A phenylalanine, set among the acidic side chains of a helical stretch, is the landmark of this site on TsaE, a tRNA threonylcarbamoyladenosine biosynthesis protein from Gammaproteobacteria. The binder is an antibody Fv with a heavy chain (HC) and a light chain (LC).

Target sequence: MTQFVTLLEDEAATVALGKQMAGAMTPPLTVYLNGDLGAGKTTFSRGVIQHLGHQGAVKSPTYALVESYEIKGIDVFHFDLYRVADPEELEFMGIRDYFTPNSICLVEWPENGCGLIAEADLQIYISYKGEQRQISIEATTELGQKLVSKLK

Starting design: VH: QVQLVQSGAEVKKPGASVKVSCKASGYTDTGILYNWVRQATGQGLEWMGWMRPDVGVTGYAQKFQGRVTMTRNTSISTAYMELSSLRSEDTAVYYCARVFSLLKKKKRVPELVWGQGTTVTVSS VL: QSVLTQPPSVSAAPGQKVTISCSGSSSNIGSNYVHWYQQLPGTAPKLLIYSNNKRQSGIPDRFSGSKSGTSATLGITGLQTGDEADYYCGTVDNSLDNDKVFGGGTKLTVL

Backbone model:
Amino acid sequence: MTQFVTLLEDEAATVALGKQMAGAMTPPLTVYLNGDLGAGKTTFSRGVIQHLGHQGAVKSPTYALVESYEIKGIDVFHFDLYRVADPEELEFMGIRDYFTPNSICLVEWPENGCGLIAEADLQIYISYKGEQRQISIEATTELGQKLVSKLK
Amino acid sequence: QVQLVQSGAEVKKPGASVKVSCKASGYTDTGILYNWVRQATGQGLEWMGWMRPDVGVTGYAQKFQGRVTMTRNTSISTAYMELSSLRSEDTAVYYCARVFSLLKKKKRVPELVWGQGTTVTVSS
Amino acid sequence: QSVLTQPPSVSAAPGQKVTISCSGSSSNIGSNYVHWYQQLPGTAPKLLIYSNNKRQSGIPDRFSGSKSGTSATLGITGLQTGDEADYYCGTVDNSLDNDKVFGGGTKLTVL
Repeated sequence: MTQFVTLLEDEAATVALGKQMAGAMTPPLTVYLNGDLGAGKTTFSRGVIQHLGHQGAVKSPTYALVESYEIKGIDVFHFDLYRVADPEELEFMGIRDYFTPNSICLVEWPENGCGLIAEADLQIYISYKGEQRQISIEATTELGQKLVSKLK
Repeated sequence: QVQLVQSGAEVKKPGASVKVSCKASGYTDTGILYNWVRQATGQGLEWMGWMRPDVGVTGYAQKFQGRVTMTRNTSISTAYMELSSLRSEDTAVYYCARVFSLLKKKKRVPELVWGQGTTVTVSS
Repeated sequence: QSVLTQPPSVSAAPGQKVTISCSGSSSNIGSNYVHWYQQLPGTAPKLLIYSNNKRQSGIPDRFSGSKSGTSATLGITGLQTGDEADYYCGTVDNSLDNDKVFGGGTKLTVL
């Protein structure tokens, strides 16, 4: 399993890694973001969305379940499934239709969408290390492996 | 066509258990939950819990926690709800229900399907 | 008692319109999607409206749903005698460990 692990000193480092990874991202791509509340999942996603070319505020999708961005003809979907209390709500919102050949999907709290969302290309784990964070990026597909290799 | 077919009516004494089955046929998709809902005669709907057939994970309504067990047998596409320590107040029609994701014109369309209901009578 | 309050009954003549209210709180309707179910006499319930305002396949557009704050409303126009049924709202209540909850039901009579 191809893996990249590093320490993130602060919020700026988290954003910077998101921007670095975005430089290699092309659709279709599915990224799972794992970690406790406040670990930096949305912060990382902001870095990705901004580097891909989004010029405005990056809103947290916690209440809307998904925030959508169209960037240079590519769809970027940022999901936060933390508040999903009934997995059937994802069927009602048509979540399966967001995973297309032209989309990059960033999924926070992916365990709440298990069986309804696309298989991940990358599994990202952000954990606390004192006041810092540790990030682990694991490739789970050949596409993911190519992305992780570019981080080194 | 997608169908949910439930087991037949049951008569039980107080303190016993009942196990209701719900067999899915037609189109099935992984990750769709079974919900269990009951309705006493002349009363409203009461949610009992859900079960994911792919992994067997459950979420039980607080009212039934400790008395209800929801399971499945994936090889025969069947879900089960078992309610123990039955009381006269548990006399009701018990329904299973699932949302199925149907592919129509390259787009998935959700459809909620209900079983026909299973009457459980608890009397001494 | 349900945490979602519906009127016990409503009635109107054929061709008229009615609304059925569903009142809840910030922990249920205020934070979660509302669904509406129709139960014709002697039958299992069926879904009419999902995710606040979307009609299930096959449901005519004279059925509508809306949500504002901690309340939801089912609207039915052009009433027909076949609309005579019990109607339930349903949602999730976060204060009840995310239990699904139904309103007490509203009996619609078409006179």

All structures and binding effects here are computed, and none is measured. Binder residues carry HC or LC and are numbered sequentially along each chain, while target residues, such as that phenylalanine, F92, have no prefix. Each step mutates the template, the best design so far, and is compared with it.

## Step 1: HC R108Y

HC R108Y appears detrimental to predicted binding. The arginine, in CDR-H3, rests against R96, whereas the tyrosine variant has no reliable pose. With acidic D97 nearby, giving up a positive charge may be the cost.

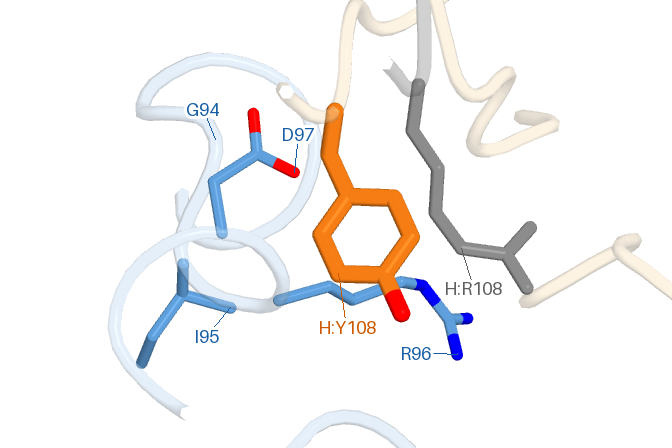
HC R108Y laid onto the template's pose near R96 and D97, with the old side chain gray, the new one orange and target residues blue. Only one of the repeated predictions is pictured each time, with dashes for its possible hydrogen bonds; only those that persist from model to model count as bonds in the text.

## Step 2: HC R108K

The way I read the prediction, HC R108K is a gain for binding. Where arginine lies against the like-charged R96, lysine forms a salt bridge with D97, probably a better use of the same charge. Elsewhere, the HC G31 backbone gains a hydrogen bond to R96, HC L33 reaches E91, and HC W50 meets P87. This variant becomes the template.

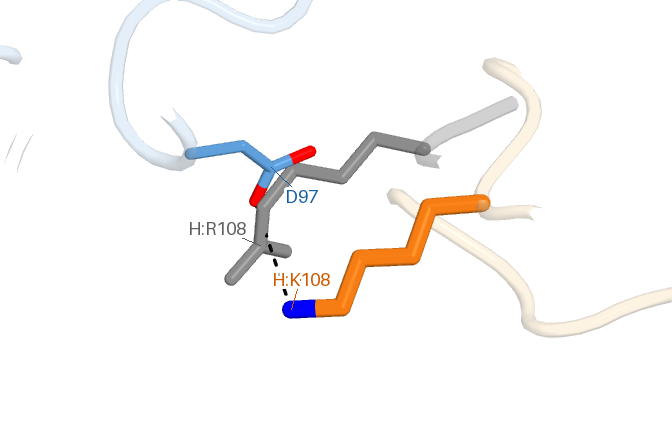
HC R108K beside D97, with the old binder laid onto the new pose.

## Step 3: HC P110D

For HC P110D, the computed verdict is strongly detrimental. This CDR-H3 proline sits against F92, and with aspartate the complex cannot be modelled confidently. A carboxylate is costly to strip of water and likely makes a poor neighbour for the nonpolar ring.

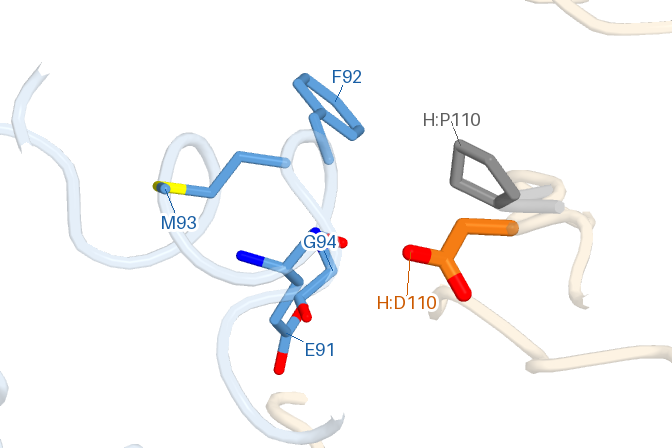
HC P110D with E91, F92, M93 and G94.

## Step 4: HC D29E/L33R/V99L

HC D29E/L33R/V99L appears highly detrimental to modelled binding. In the template's CDR-H1, HC D29 has no steady partner, while HC L33 covers P87, E88 and E91. HC V99, in CDR-H3, touches E88, E91 and F92. The variant has no dependable pose, so disturbed packing is only a guess, and no single mutation can be blamed.

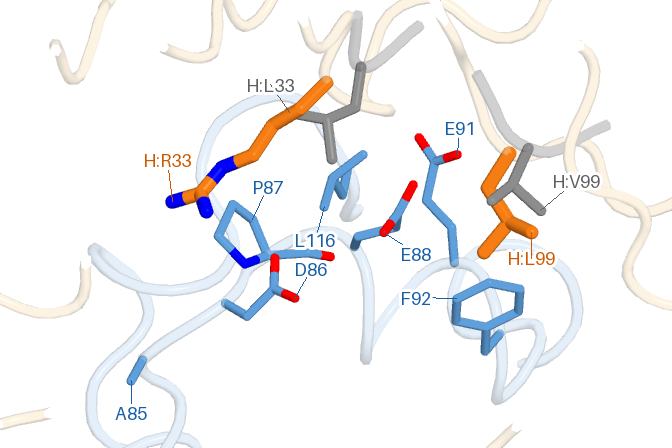
HC L33R/V99L laid onto the template's pose near P87, E88, E91 and F92.

## Step 5: LC Y50I

I read LC Y50I as a large loss for predicted binding. Although it is a framework residue, the tyrosine contacts F92, and the isoleucine variant finds no convincing placement. A branched aliphatic side chain may be unable to reproduce the contact between aromatic rings.

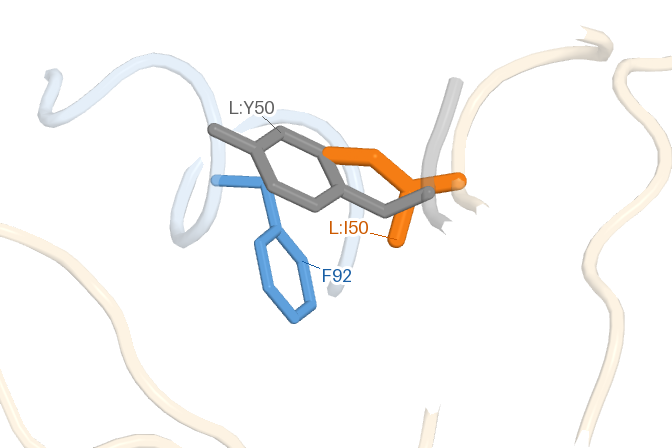
LC Y50I beside F92.

## Step 6: HC L33R/R52Y/V99I

The predicted verdict on HC L33R/R52Y/V99I is strongly detrimental. HC R52, in CDR-H2, lies against P87 and C114 and hydrogen-bonds to the C114 backbone, while HC L33 and HC V99 pack along the helix. Changing them together leaves the pose uncertain. Arginine at HC 33 has now featured in both losing combinations, but it has not been tested alone.

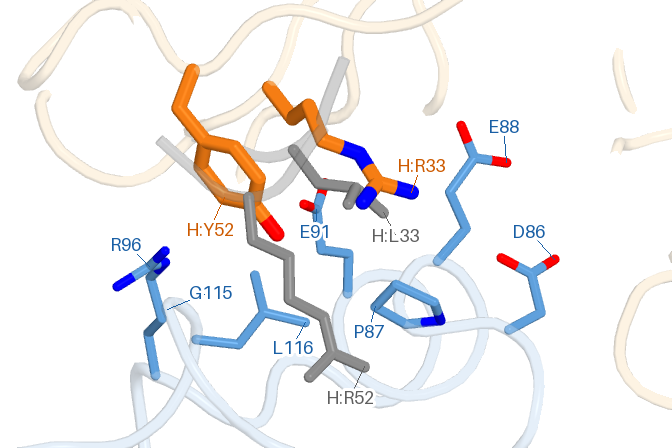
HC L33R/R52Y near P87, E88, E91, G115 and L116.

## Step 7: HC G31K/I32P and LC K100Q

HC G31K/I32P with LC K100Q appears very detrimental to computed binding. In the template, the HC G31 backbone bonds to R96, HC I32 only grazes E91 and R96, and LC K100 in CDR-L3 forms salt bridges with D86 and E88. No trustworthy pose emerges for the variant. Neutral glutamine cannot keep those bridges, and proline could distort CDR-H1, but the effects cannot be separated.

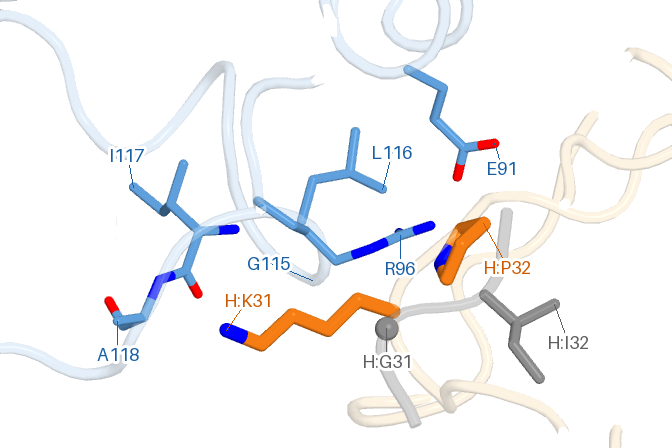
HC G31K/I32P laid onto the template's pose near E91, R96, G115 and L116.

## Step 8: HC G31K/L33I/R52L

As I see it, HC G31K/L33I/R52L is a large gain for predicted binding. HC K31 lies along R96, where glycine offered a backbone hydrogen bond, and HC I33 keeps the leucine's contacts. HC L52 gives up P87 and C114 to settle against G115 and L116. That nonpolar pairing plausibly helps, though the credit belongs to the whole set, which enters the template. HC G31K also appears in step 7, a reminder that a combination says little about any one member.

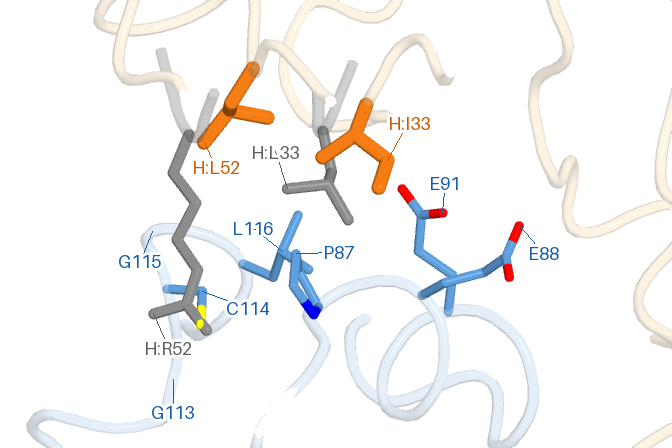
HC L33I/R52L with P87, E88, E91, C114, G115 and L116.

## Step 9: HC I33L/V99D and LC S31R

For HC I33L/V99D with LC S31R, the modelled verdict is strongly detrimental. HC I33 and HC V99 pack against the helix, LC S31 in CDR-L1 just brushes R83, and the variant cannot be placed with confidence. Since earlier templates accommodate leucine at HC 33, I suspect the aspartate, which would put a negative charge beside E88 and E91. This step does not isolate it.

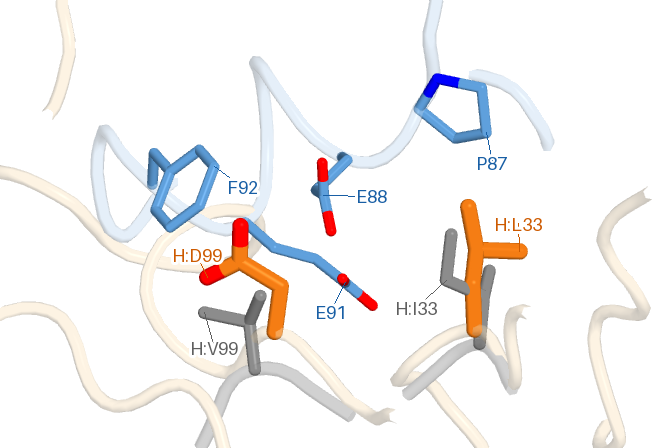
HC I33L/V99D laid onto the template's pose near P87, E88, E91 and F92.

## Step 10: HC I33Y

HC I33Y appears beneficial to predicted binding. Tyrosine keeps the contacts with P87 and E91, including the backbone hydrogen bond to E91. It leaves E88 but extends to C114 and L116 and hydrogen-bonds to the C114 backbone, so a long ring with a polar tip seems to suit the gap between helix and loop.

LC K100 gains packing against E88, while HC N35 loses its hydrogen bond there, and HC K108 loses packing against D97 but keeps the salt bridge. The mutation joins the template.

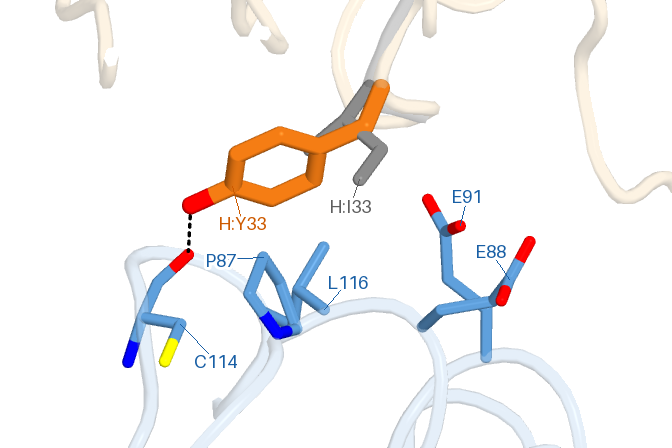
HC I33Y among P87, E88, E91, C114 and L116.

## Step 11: HC V99L

To my eye, HC V99L is a large loss for computed binding. Leucine still touches E91 and F92 but no longer E88, and HC S101 loses its hydrogen bond to D97. Such a penalty for one added carbon suggests a tight space, where extra bulk disturbs the rest of CDR-H3.

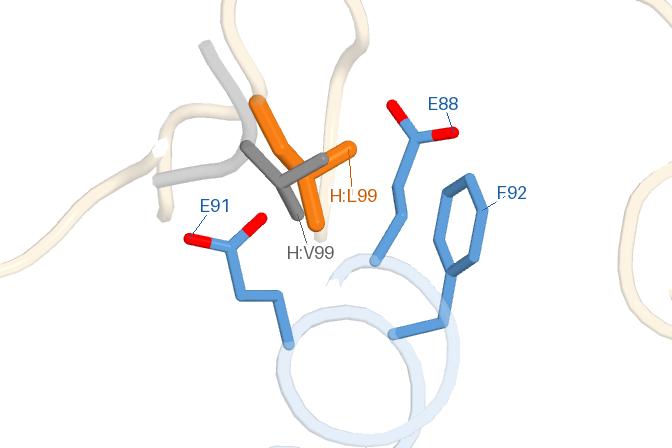
HC V99L with E88, E91 and F92.

## Step 12: HC K31E

The computed verdict on HC K31E is strongly detrimental. The lysine rests along R96 and bonds to it through its backbone, while the glutamate variant has no credible pose. You might expect an acid to suit R96, so the contacts do not explain this result. The site's overall acidity may matter more than the nearest charge.

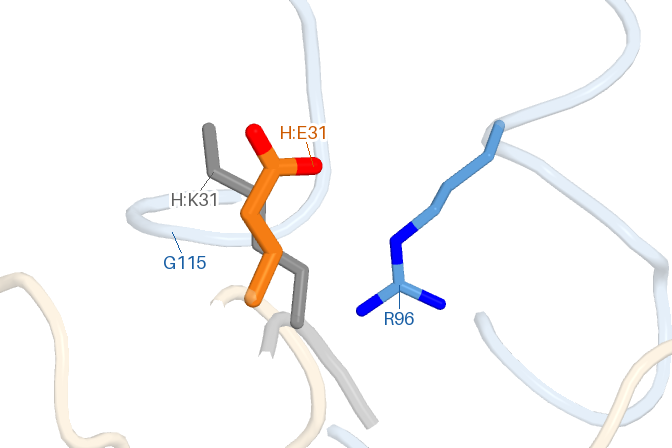
HC K31E near R96 and G115.

## Step 13: LC Y50L

LC Y50L appears highly detrimental to predicted binding. Removing the tyrosine from beside F92 again leaves the complex unresolved. Leucine is branched differently from isoleucine, yet both fare badly, which suggests that hydrophobicity alone is not enough.

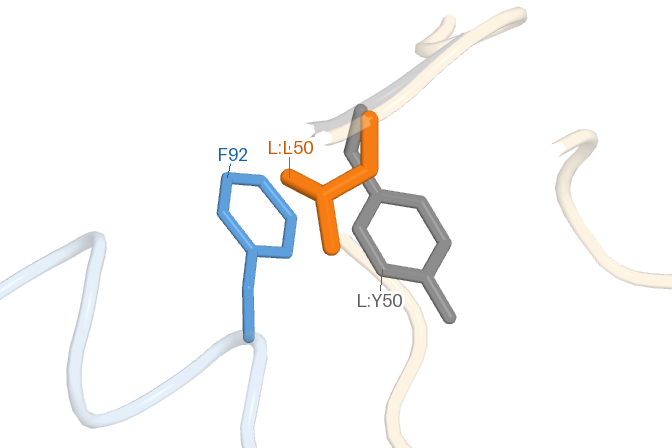
LC Y50L laid onto the template's pose beside F92.

## Step 14: HC Y33A

The way I read the model, HC Y33A is a large loss for binding. Tyrosine spans P87, E91, C114 and L116, whereas alanine hardly reaches P87. The binder shifts, and the packing of HC K31 on R96 and HC L52 on G115 disappears, along with the bond from HC S101 to D97. The large side chain probably helps seat its neighbours too.

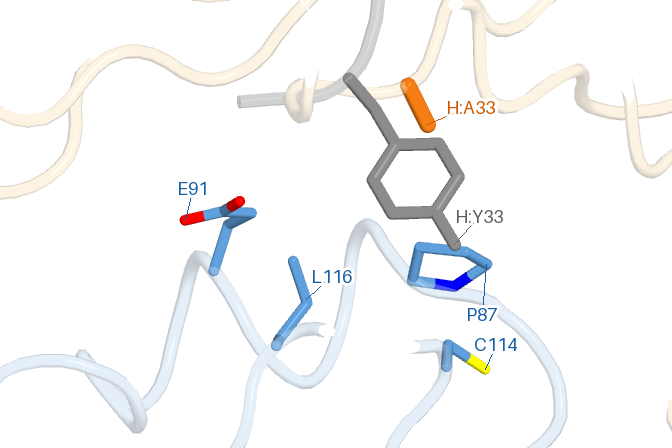
HC Y33A with P87, E91, C114 and L116.

## Step 15: HC V99F and LC V92L/K100R

For HC V99F with LC V92L/K100R, the predicted verdict is strongly detrimental. In a shifted pose, HC F99 keeps only F92 of the valine's partners. In CDR-L3, LC L92 loses the contact with D86, and LC R100 makes neither of the lysine's salt bridges. HC D29 also loses a salt bridge with R96, and HC Y33 its contact with P87 and bond to C114. Every replacement is larger, so crowding is plausible, though its source is unclear.

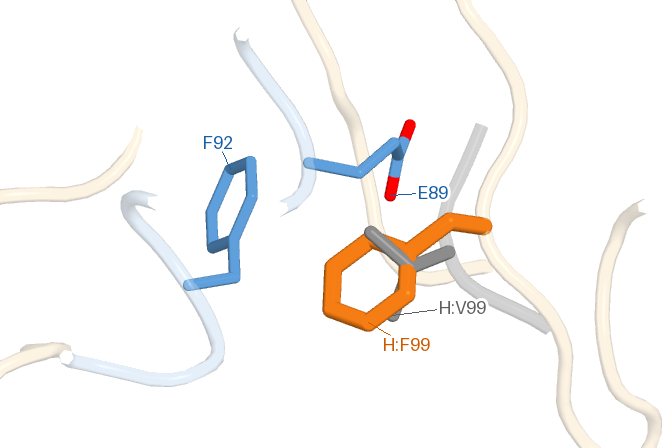
HC V99F near E89 and F92, with the old binder laid onto the new pose.

## Step 16: LC Y50N

LC Y50N appears very detrimental to modelled binding. Asparagine still touches F92, and LC V92 picks up A85, but HC K31 and HC L52 lose their packing on R96 and G115, and HC S101 its bond to D97. Taken with isoleucine and leucine, this suggests that the size and shape of the tyrosine ring matter more than simply reaching F92.

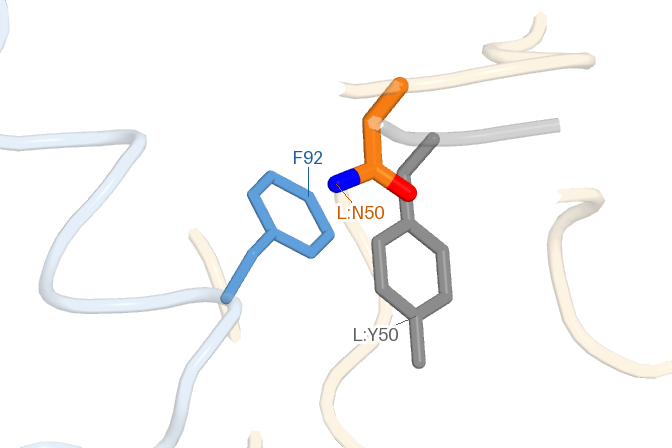
LC Y50N beside F92.

## Step 17: LC Y33N

I see LC Y33N as a loss for predicted binding. The CDR-L1 tyrosine lies against E89 and hydrogen-bonds to the Y63 backbone. Asparagine keeps the E89 contact and adds a hydrogen bond there, but seems too short to reach Y63. Packing is also redistributed: HC K108, HC P110 and HC L112 gain D97, G94 and F92 respectively, while HC W50, HC L52 and HC V99 lose P87, G115 and E88. The new contacts apparently do not repay the lost ones.

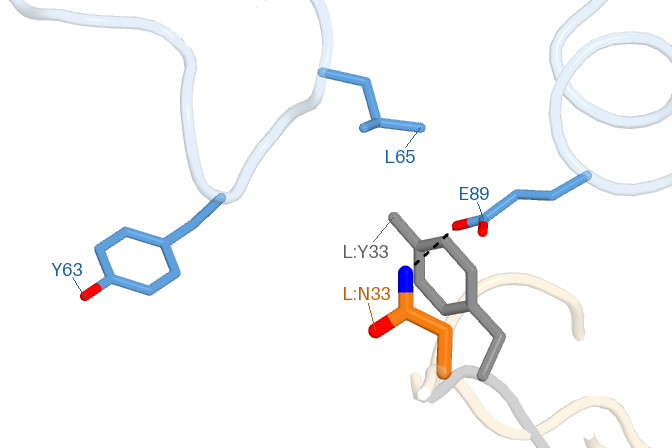
LC Y33N with Y63, L65 and E89.

## The resulting design and what the target favors

The best design is the template from step 10. It carries HC G31K/L33Y/R52L/R108K relative to the start, is predicted to bind far better, and has a confidently modelled interface.

Final design: VH: QVQLVQSGAEVKKPGASVKVSCKASGYTDTKIYYNWVRQATGQGLEWMGWMLPDVGVTGYAQKFQGRVTMTRNTSISTAYMELSSLRSEDTAVYYCARVFSLLKKKKKVPELVWGQGTTVTVSS VL: QSVLTQPPSVSAAPGQKVTISCSGSSSNIGSNYVHWYQQLPGTAPKLLIYSNNKRQSGIPDRFSGSKSGTSATLGITGLQTGDEADYYCGTVDNSLDNDKVFGGGTKLTVL

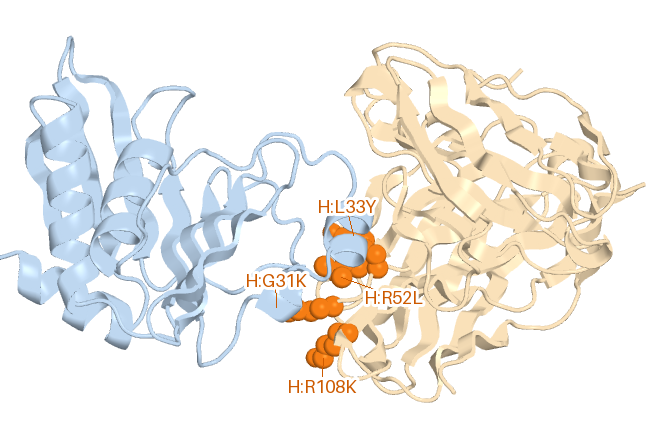
The whole final complex, with the target pale blue, the binder pale orange and the side chains that differ from the start as orange spheres.

Around F92, the predictions favor a close-fitting, largely nonpolar cradle of HC V99, HC P110, LC H35, LC L47 and LC Y50, with a small valine at HC 99 and a tyrosine ring at LC 50. Between P87 and the loop from C114 to L116, they favor tyrosine at HC 33, flanked by HC W50 and HC L52, though the leucine is supported only as part of a combination. Tyrosine is also preferred to asparagine at LC 33, where it reaches the Y63 backbone.

On the charged rim, the favored design pairs lysines with acids: HC K108 with D97, and LC K100 with D86 and E88. HC D29 and HC K31 hold R96. The predictions argue against acids at HC 31 or HC 110, extra bulk at HC 99, a very small side chain at HC 33, and aliphatic or small polar substitutes for LC Y50.